Client: How does a binder grip a helix where acidic side chains surround exposed nonpolar ones, beside a patch of strands and loops? My target is bacterial UDP-4-amino-4,6-dideoxy-N-acetyl-beta-L-altrosamine N-acetyltransferase.

Target: MGHYLMNNNSPRHISLIPILEVDSNIQSRVRDIRNEDAVRKWMYTDHFISEDEHLAWLDQLRIDSKQRVFVVLNEDNNPLGAVSVNALDRRHRKSDWAFYLTSTSRGGMGAALEFAFIDFVFDTLALEKLNCEVLEGNDSVVKLHKKFGFVEEGFRRSNIIKEGRRIGVHLLGLLNCEWRTSRQAIYDKYKSRFDQFTFSISFNRE

Starting minibinder: MELSPEVRRLLRRFKRRQSRRNFERLMRAAVREYGFLDFFRILRKEFGPENVRKFLRRFRRELQKSSEENREFQDWFIR

Structure prediction before any mutation:
């Protein structure tokens, strides 16, 4: 009856919902994704995030006006990862952003997410500049950001310690005006991948 | 975790009278000695999550100021 209308080519819908607005089960599963070897490898910390650390972090997030963290959810309400703005600066109209996705995420979802999130940052948050950091060695993510017009602005040598070794950090940035110029061409180039997904982003300006 | 004599003393004082002044003194000492994240871990262990939520509402301004002074702790869960 109603299911006859489903088309195999229908886009998969992805919801971005503030982590503080999802239930504790989903919050716990986001911690599990953060702790996956493939994810944790590219984060500032070495250790596994414990349950009590994660719960304490969620509490402090409740009072942090400069960080907004969204859970990435599929149509079945299963978390696929997280995406955030950090160091949100309304005076200078800029922010950092970061994301991670479960290792089992497939297709072009990461790239489609980045496209949609850049739109959100520049259109909905009305920012002028978006910054991000990528750990030395994570070349695929640097290349991904550059496909969206991010410019490498610097490299902080020996910036962090990972597993007893010091590694650097790539610094990248994208301007709203640059995005407005290049956005359509990027969309047209990757249309068949991006059209596999639709995004909704739940956002309360408070 | 084993708390220092200073933090234990301030914790006992806050338990006796949950005033804004006693909270701020406890917070400053615990954050200085253990860090901002571990301060929340101490609060959760000593008072439970419901009371921590009440403290987040009641002492929001003090916590936000401390959070800004200790920004790097919040970012490492995402970065």
């Amino acid at each position: 009856m109603g299911h006859y209308l489903m088309n195999n080519n229908s886009p998969r819908h992805i919801s971005l919902i503030p982590i503080l607005e999802v239930d504790s089960n989903i919050q716990s599963r986001v911690r599990d994704i953060r702790n996956e070897d493939a994810v944790r490898k590219w984060m500032y910390t070495d250790h596994f995030i414990s349950e009590d650390e994660h719960l304490a972090w969620l509490d402090q997030l409740r009072i942090d006006s400069k960080q907004r963290v969204f859970v990435v959810l599929n149509e079945d309400n299963n978390p696929l990862g997280a995406v955030s703005v950090n160091a949100l600066d309304r005076r200078h109209r800029k922010s950092d952003w970061a994301f991670y996705l479960t290792s089992t995420s497939r297709g072009g979802m990461g790239a489609a997410l980045e496209f949609a999130f850049i739109d959100f940052v520049f259109d909905t948050l009305a920012l002028e500049k978006l910054n991000c950091e990528v750990l030395e060695g994570n070349d695929s993510v640097v290349k991904l950001h550059k496909k969206f017009g991010f410019v490498e602005e610097g490299f902080r040598r020996s910036n962090i310690i990972k597993e007893g070794r010091r590694i650097g950090v790539h610094l990248l940035g994208l301007l709203n005006c640059e995005w407005r110029t290049s956005r359509q061409a990027i969309y047209d180039k990757y249309k068949s991948r991006f059209d596999q997904f639709t995004f909704s982003i739940s956002f309360n300006r408070e | 975790m084993e708390l220092s004599p200073e933090v234990r003393r301030l914790l006992r004082r806050f338990k006796r009278r949950q005033s804004r002044r006693n909270f701020e003194r406890l917070m400053r000492a615990a954050v200085r000695e253990y860090g901002f994240l571990d301060f929340f871990r101490i609060l959760r262990k000593e008072f439970g999550p419901e009371n921590v939520r009440k403290f987040l509402r009641r002492f929001r301004r003090e916590l936000q100021k401390s959070s800004e002074e200790n920004r790097e702790f919040q970012d490492w869960f995402i970065r």

Consultant: It has to cover greasy surface while giving the charges partners. All structures and binding changes here are computed, not measured. Each trial mutates the baseline, the best binder so far.

Client: What about R60A/S67R?

Consultant: Binder R60 hydrogen-bonds to target R62's backbone and touches target I63; binder S67 grazes target I63 and D64. The predicted effect is negative. R67 forms a salt bridge with target D64, but A60 loses contact, which probably costs more.

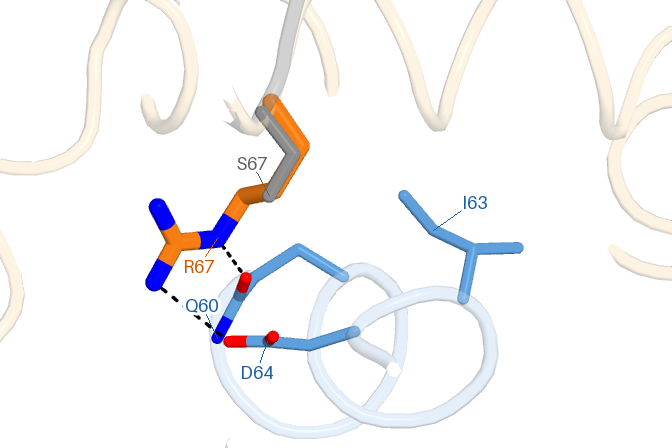
S67R near target Q60, I63 and D64, with the old side chain gray, the new orange and target residues blue. Each close-up shows one of several predicted models, with close polar atoms joined by dashes; the discussion ignores those that don't recur across predictions.

Client: And L37V/R53Y/S67R/F73N?

Consultant: L37 rests on target A56 and W57, R53 pairs with target D59 near R62, and S67 and F73 only brush the surface. Computed binding goes up, making this the baseline. V37 keeps those contacts, Y53 lies against target R62, and N73 has no steady partner. R67 bonds with target Q60 and D64. Those bonds and reduced repulsion from target R62 may both help.

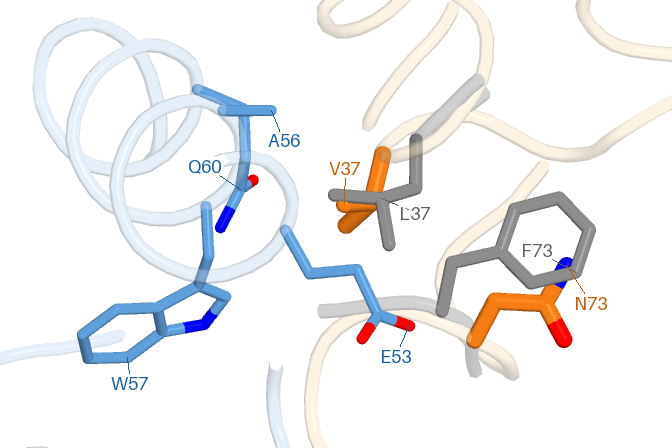
L37V and F73N with target E53, A56, W57 and Q60.

Client: What does R67E do?

Consultant: R67 engages target Q60, I63 and D64. The variant is predicted to bind far more weakly. E67 puts a negative charge beside target D64, probably turning attraction into repulsion.

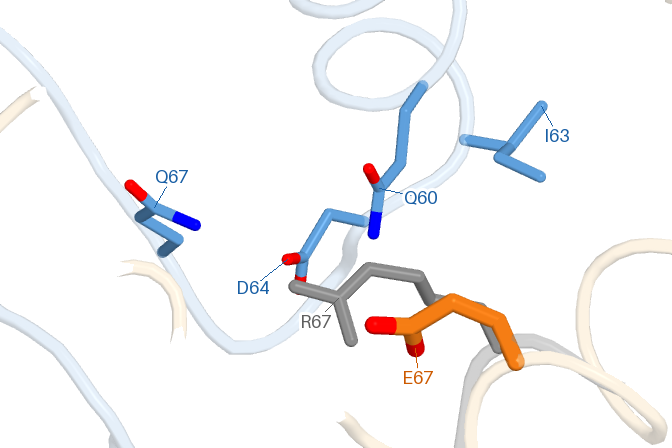
R67E beside target Q60, I63 and D64.

Client: And I78H, in the binder's tail?

Consultant: I78 touches target S84 and Y100. Computed binding is about unchanged, so isoleucine stays. H78 meets target W57, V69 and Y100, apparently an even trade.

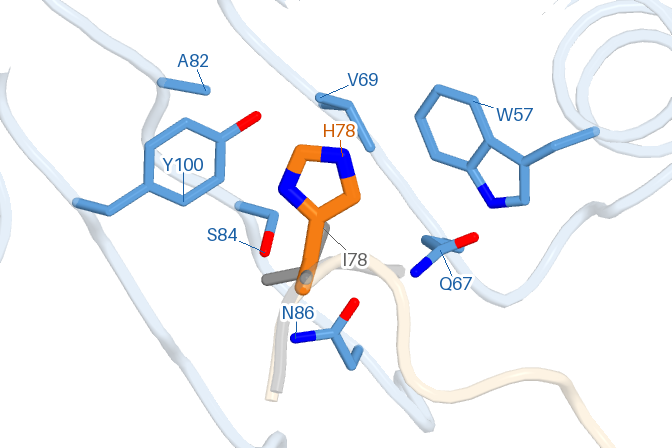
I78H among target W57, V69, S84 and Y100.

Client: How does R60I/F77P fare?

Consultant: R60 bonds to target R62's backbone. F77 nestles among target I49, H54 and W57, its backbone bonding to target R34. This is a predicted loss. I60 still touches target I63, P77 only skims target M43, and both hydrogen bonds vanish. Either mutation could be responsible.

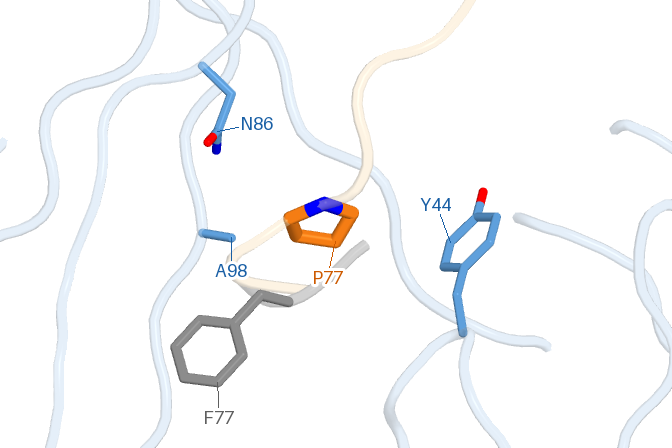
F77P near target Y44, N86 and A98, with the old binder laid onto the new pose.

Client: What about F36E/Y53R/L56K/R67N?

Consultant: F36, Y53 and L56 together cover target D59, Q60, R62 and I63, while R67 pairs with target D64. Computed binding falls sharply, and the binder cannot be placed reliably. Charging a nonpolar face while removing a salt bridge is a plausible cause.

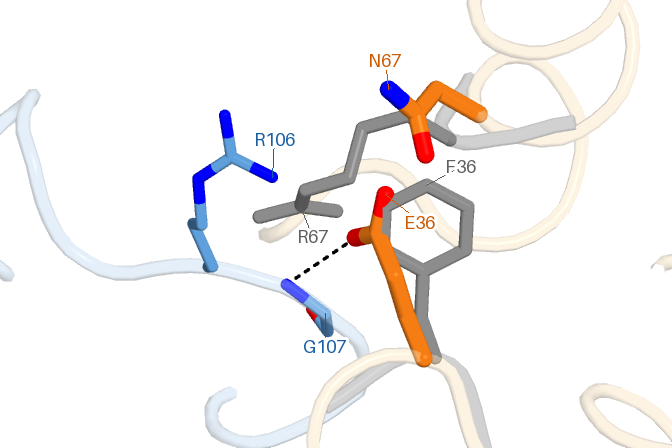
R67N and F36E with target R106 and G107, the old binder overlaid on the new pose.

Client: And F36L/W76P?

Consultant: F36 lies on target Q60 and I63; W76 touches target T45 and H47, its backbone bonding to target R34. This is expected to be a stronger binder and becomes the baseline. The pose shifts: L36 keeps target Q60, while P76 meets target Y44 and E133 and makes a backbone bond to target N86. Proline may favor a better tail arrangement, though neither mutation is tested alone.

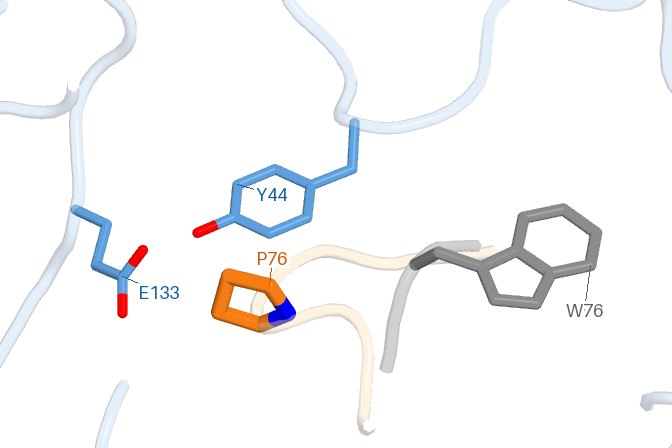
W76P near target Y44 and E133, with the old binder overlaid on the new pose.

Client: What happens with R44D?

Consultant: Binder R44 lies across target L55 and A56 and pairs with target D59. The predicted loss is large, with no dependable pose. Aspartate is shorter and would probably repel that acidic partner.

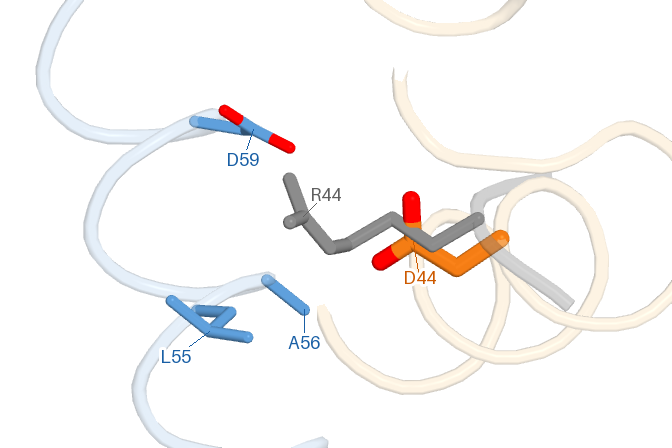
R44D beside target L55, A56 and D59.

Client: How about L36I/Y53F/R60S/E68A?

Consultant: L36 touches target Q60, Y53 and R60 contact target R62, and E68 pairs with target K66. Computed binding goes down. I36 keeps its contact, but the other three disengage, so the cost may be shared.

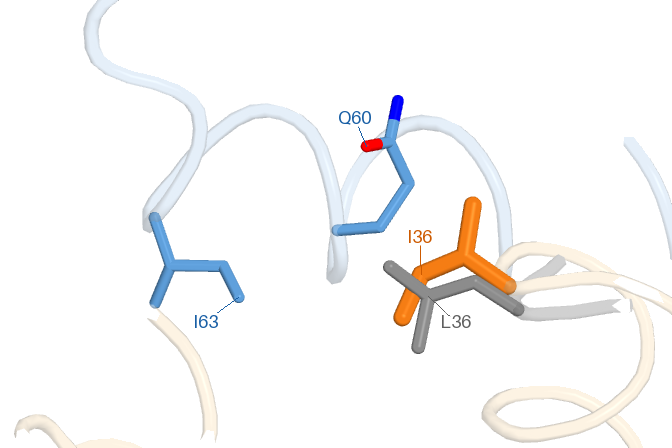
L36I near target Q60 and I63.

Client: And R60P/L63F/D75P/F77K?

Consultant: Binder R60 and L63 touch target I63, D75 meets target Y44, and F77 now rests on target M43 and A98. The predicted effect is strongly negative, leaving no trustworthy pose. Proline at 60 may disrupt its helix, but the other mutations could also contribute.

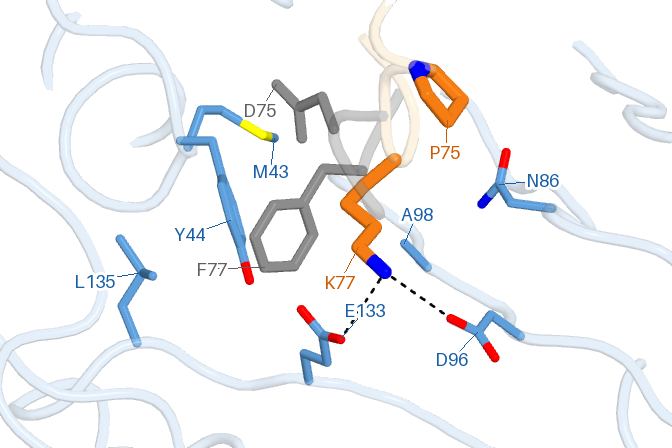
F77K and D75P with target M43, Y44, A98 and E133.

Client: What does R67T/E68Y give?

Consultant: R67 and E68 form salt bridges with target D64 and K66, respectively. It is expected to be a much weaker binder. In a shifted pose, T67 touches target I63 and Y68 touches target K66. Such packing seemingly cannot replace the charge pairs.

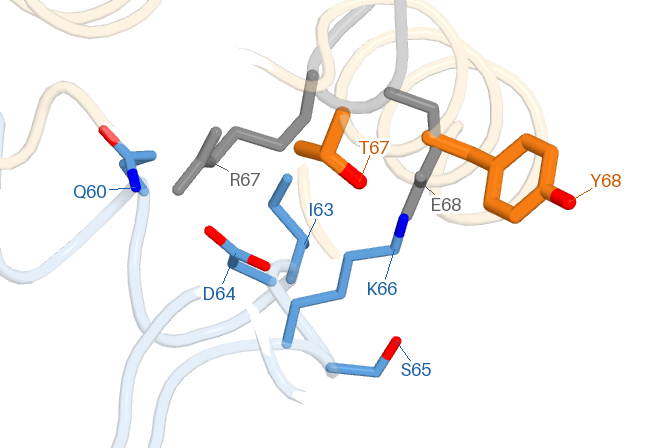
R67T and E68Y beside target I63, D64 and K66.

Client: And R41H/P76I?

Consultant: R41 pairs with target D52, and P76 sits against target Y44 and E133. Computed binding drops steeply, and placement becomes uncertain. A lost salt bridge, a looser tail or both could explain it.

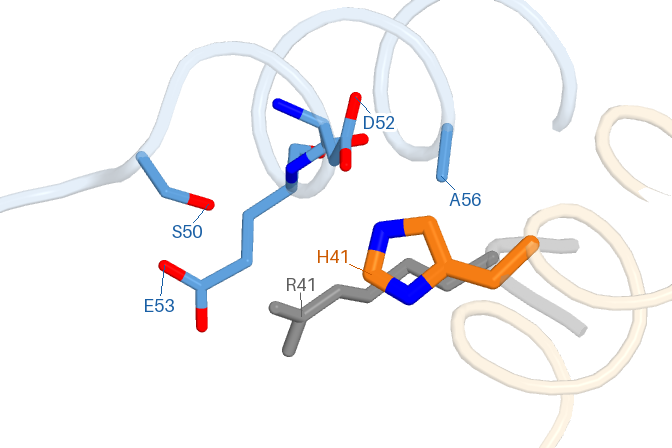
R41H near target D52, E53 and A56.

Client: What about Y34H?

Consultant: Y34, on the binder's second helix, has no lasting target contact. The predicted effect is positive, and the mutation joins the baseline. H34 has none either, so contacts do not explain the gain.

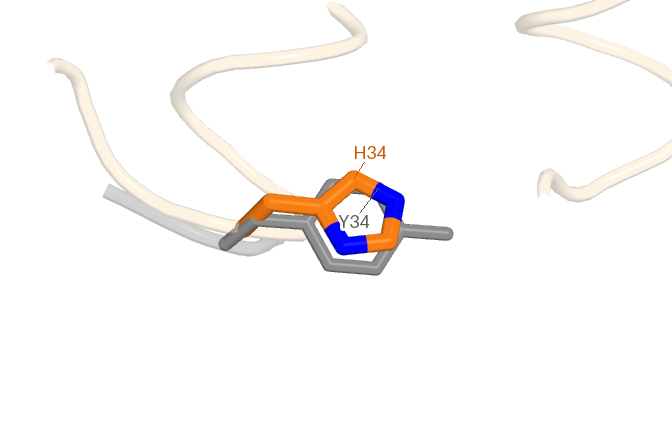
Y34H, with no target residue close enough to draw.

Client: How does F77I do?

Consultant: In this baseline's model, F77 has no steady partner. The variant is predicted to bind much more weakly. Yet I77 touches target I49, E53 and W57, and its backbone bonds to target R34. These added contacts leave the loss unexplained.

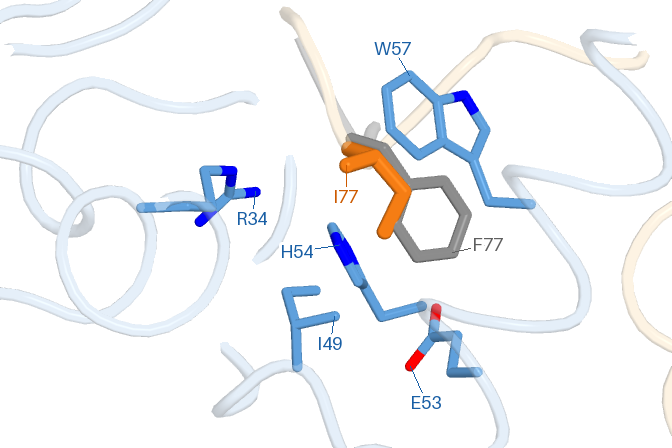
F77I among target R34, I49, E53 and W57.

Client: And Q74P?

Consultant: Q74 leans on target Y44. This is a predicted gain, carried into the baseline. P74 keeps that contact, and binder R79 now reaches target A98. Proline restricts backbone motion, which may lower the cost of ordering the tail.

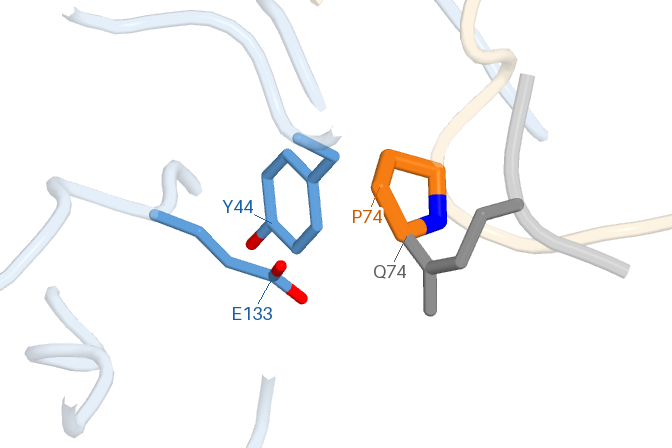
Q74P near target Y44 and E133.

Client: What happens with R67S?

Consultant: R67 lies along target Q60 and I63 and pairs with target D64. Computed binding goes far down. S67 scarcely reaches them, and binder L56 loses target R62 and I63. This suggests that arginine's reach and positive charge matter, consistent with the other replacements here.

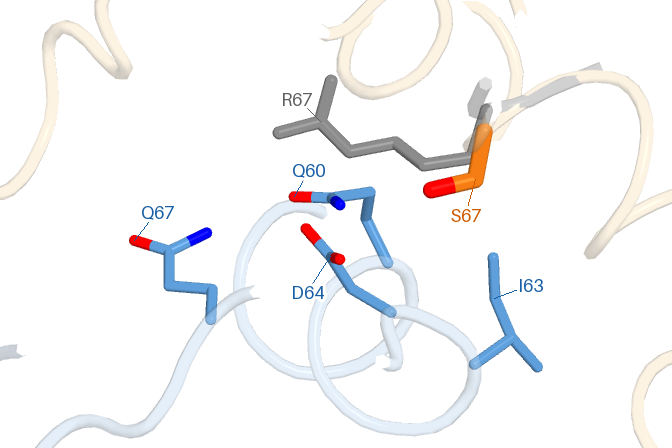
R67S beside target Q60, I63 and D64.

Client: Which design is best overall?

Consultant: The one carrying Y34H/F36L/L37V/R53Y/S67R/F73N/Q74P/W76P. It is predicted to bind far more tightly than the start, with a confidently modelled interface.

Final sequence: MELSPEVRRLLRRFKRRQSRRNFERLMRAAVREHGLVDFFRILRKEFGPENVYKFLRRFRRELQKSREENRENPDPFIR

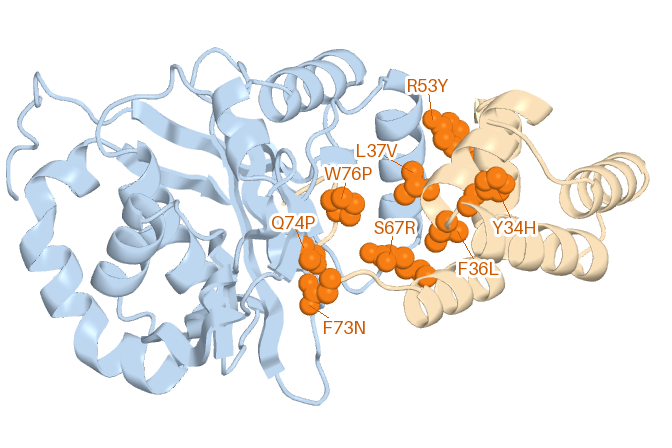
The final complex, target pale blue and binder pale orange, with side chains that differ from the start as orange spheres.

Client: So what does this target want?

Consultant: The predictions favor long, positive side chains along its acidic helix: binder R41, R44 and R67 facing target D52, D59 and D64. Single mutations support R44 and R67; the case for R41 rests on a double. Binder R60, bonding to the target backbone, and E68, pairing with target K66, also look worth keeping, though neither is changed alone.

Between the charges, the modelled interface uses nonpolar side chains: binder L36, V37 and F40 around target A56, W57 and Q60, and binder L56 and L63 on target I63. In the tail, the predictions favor proline at 74, possibly proline at 76, and phenylalanine at 77, which in the final model rests on target I49, E53 and W57. Position 78 accepts isoleucine or histidine, and binder R79 pairs with target D96 and E133. Binder H34 is favored for no visible reason.

The predictions argue against acids at binder 44 or 67, short side chains at 67 and isoleucine at 77. Less certainly, they discourage charges on the nonpolar face and proline within a contacting helix.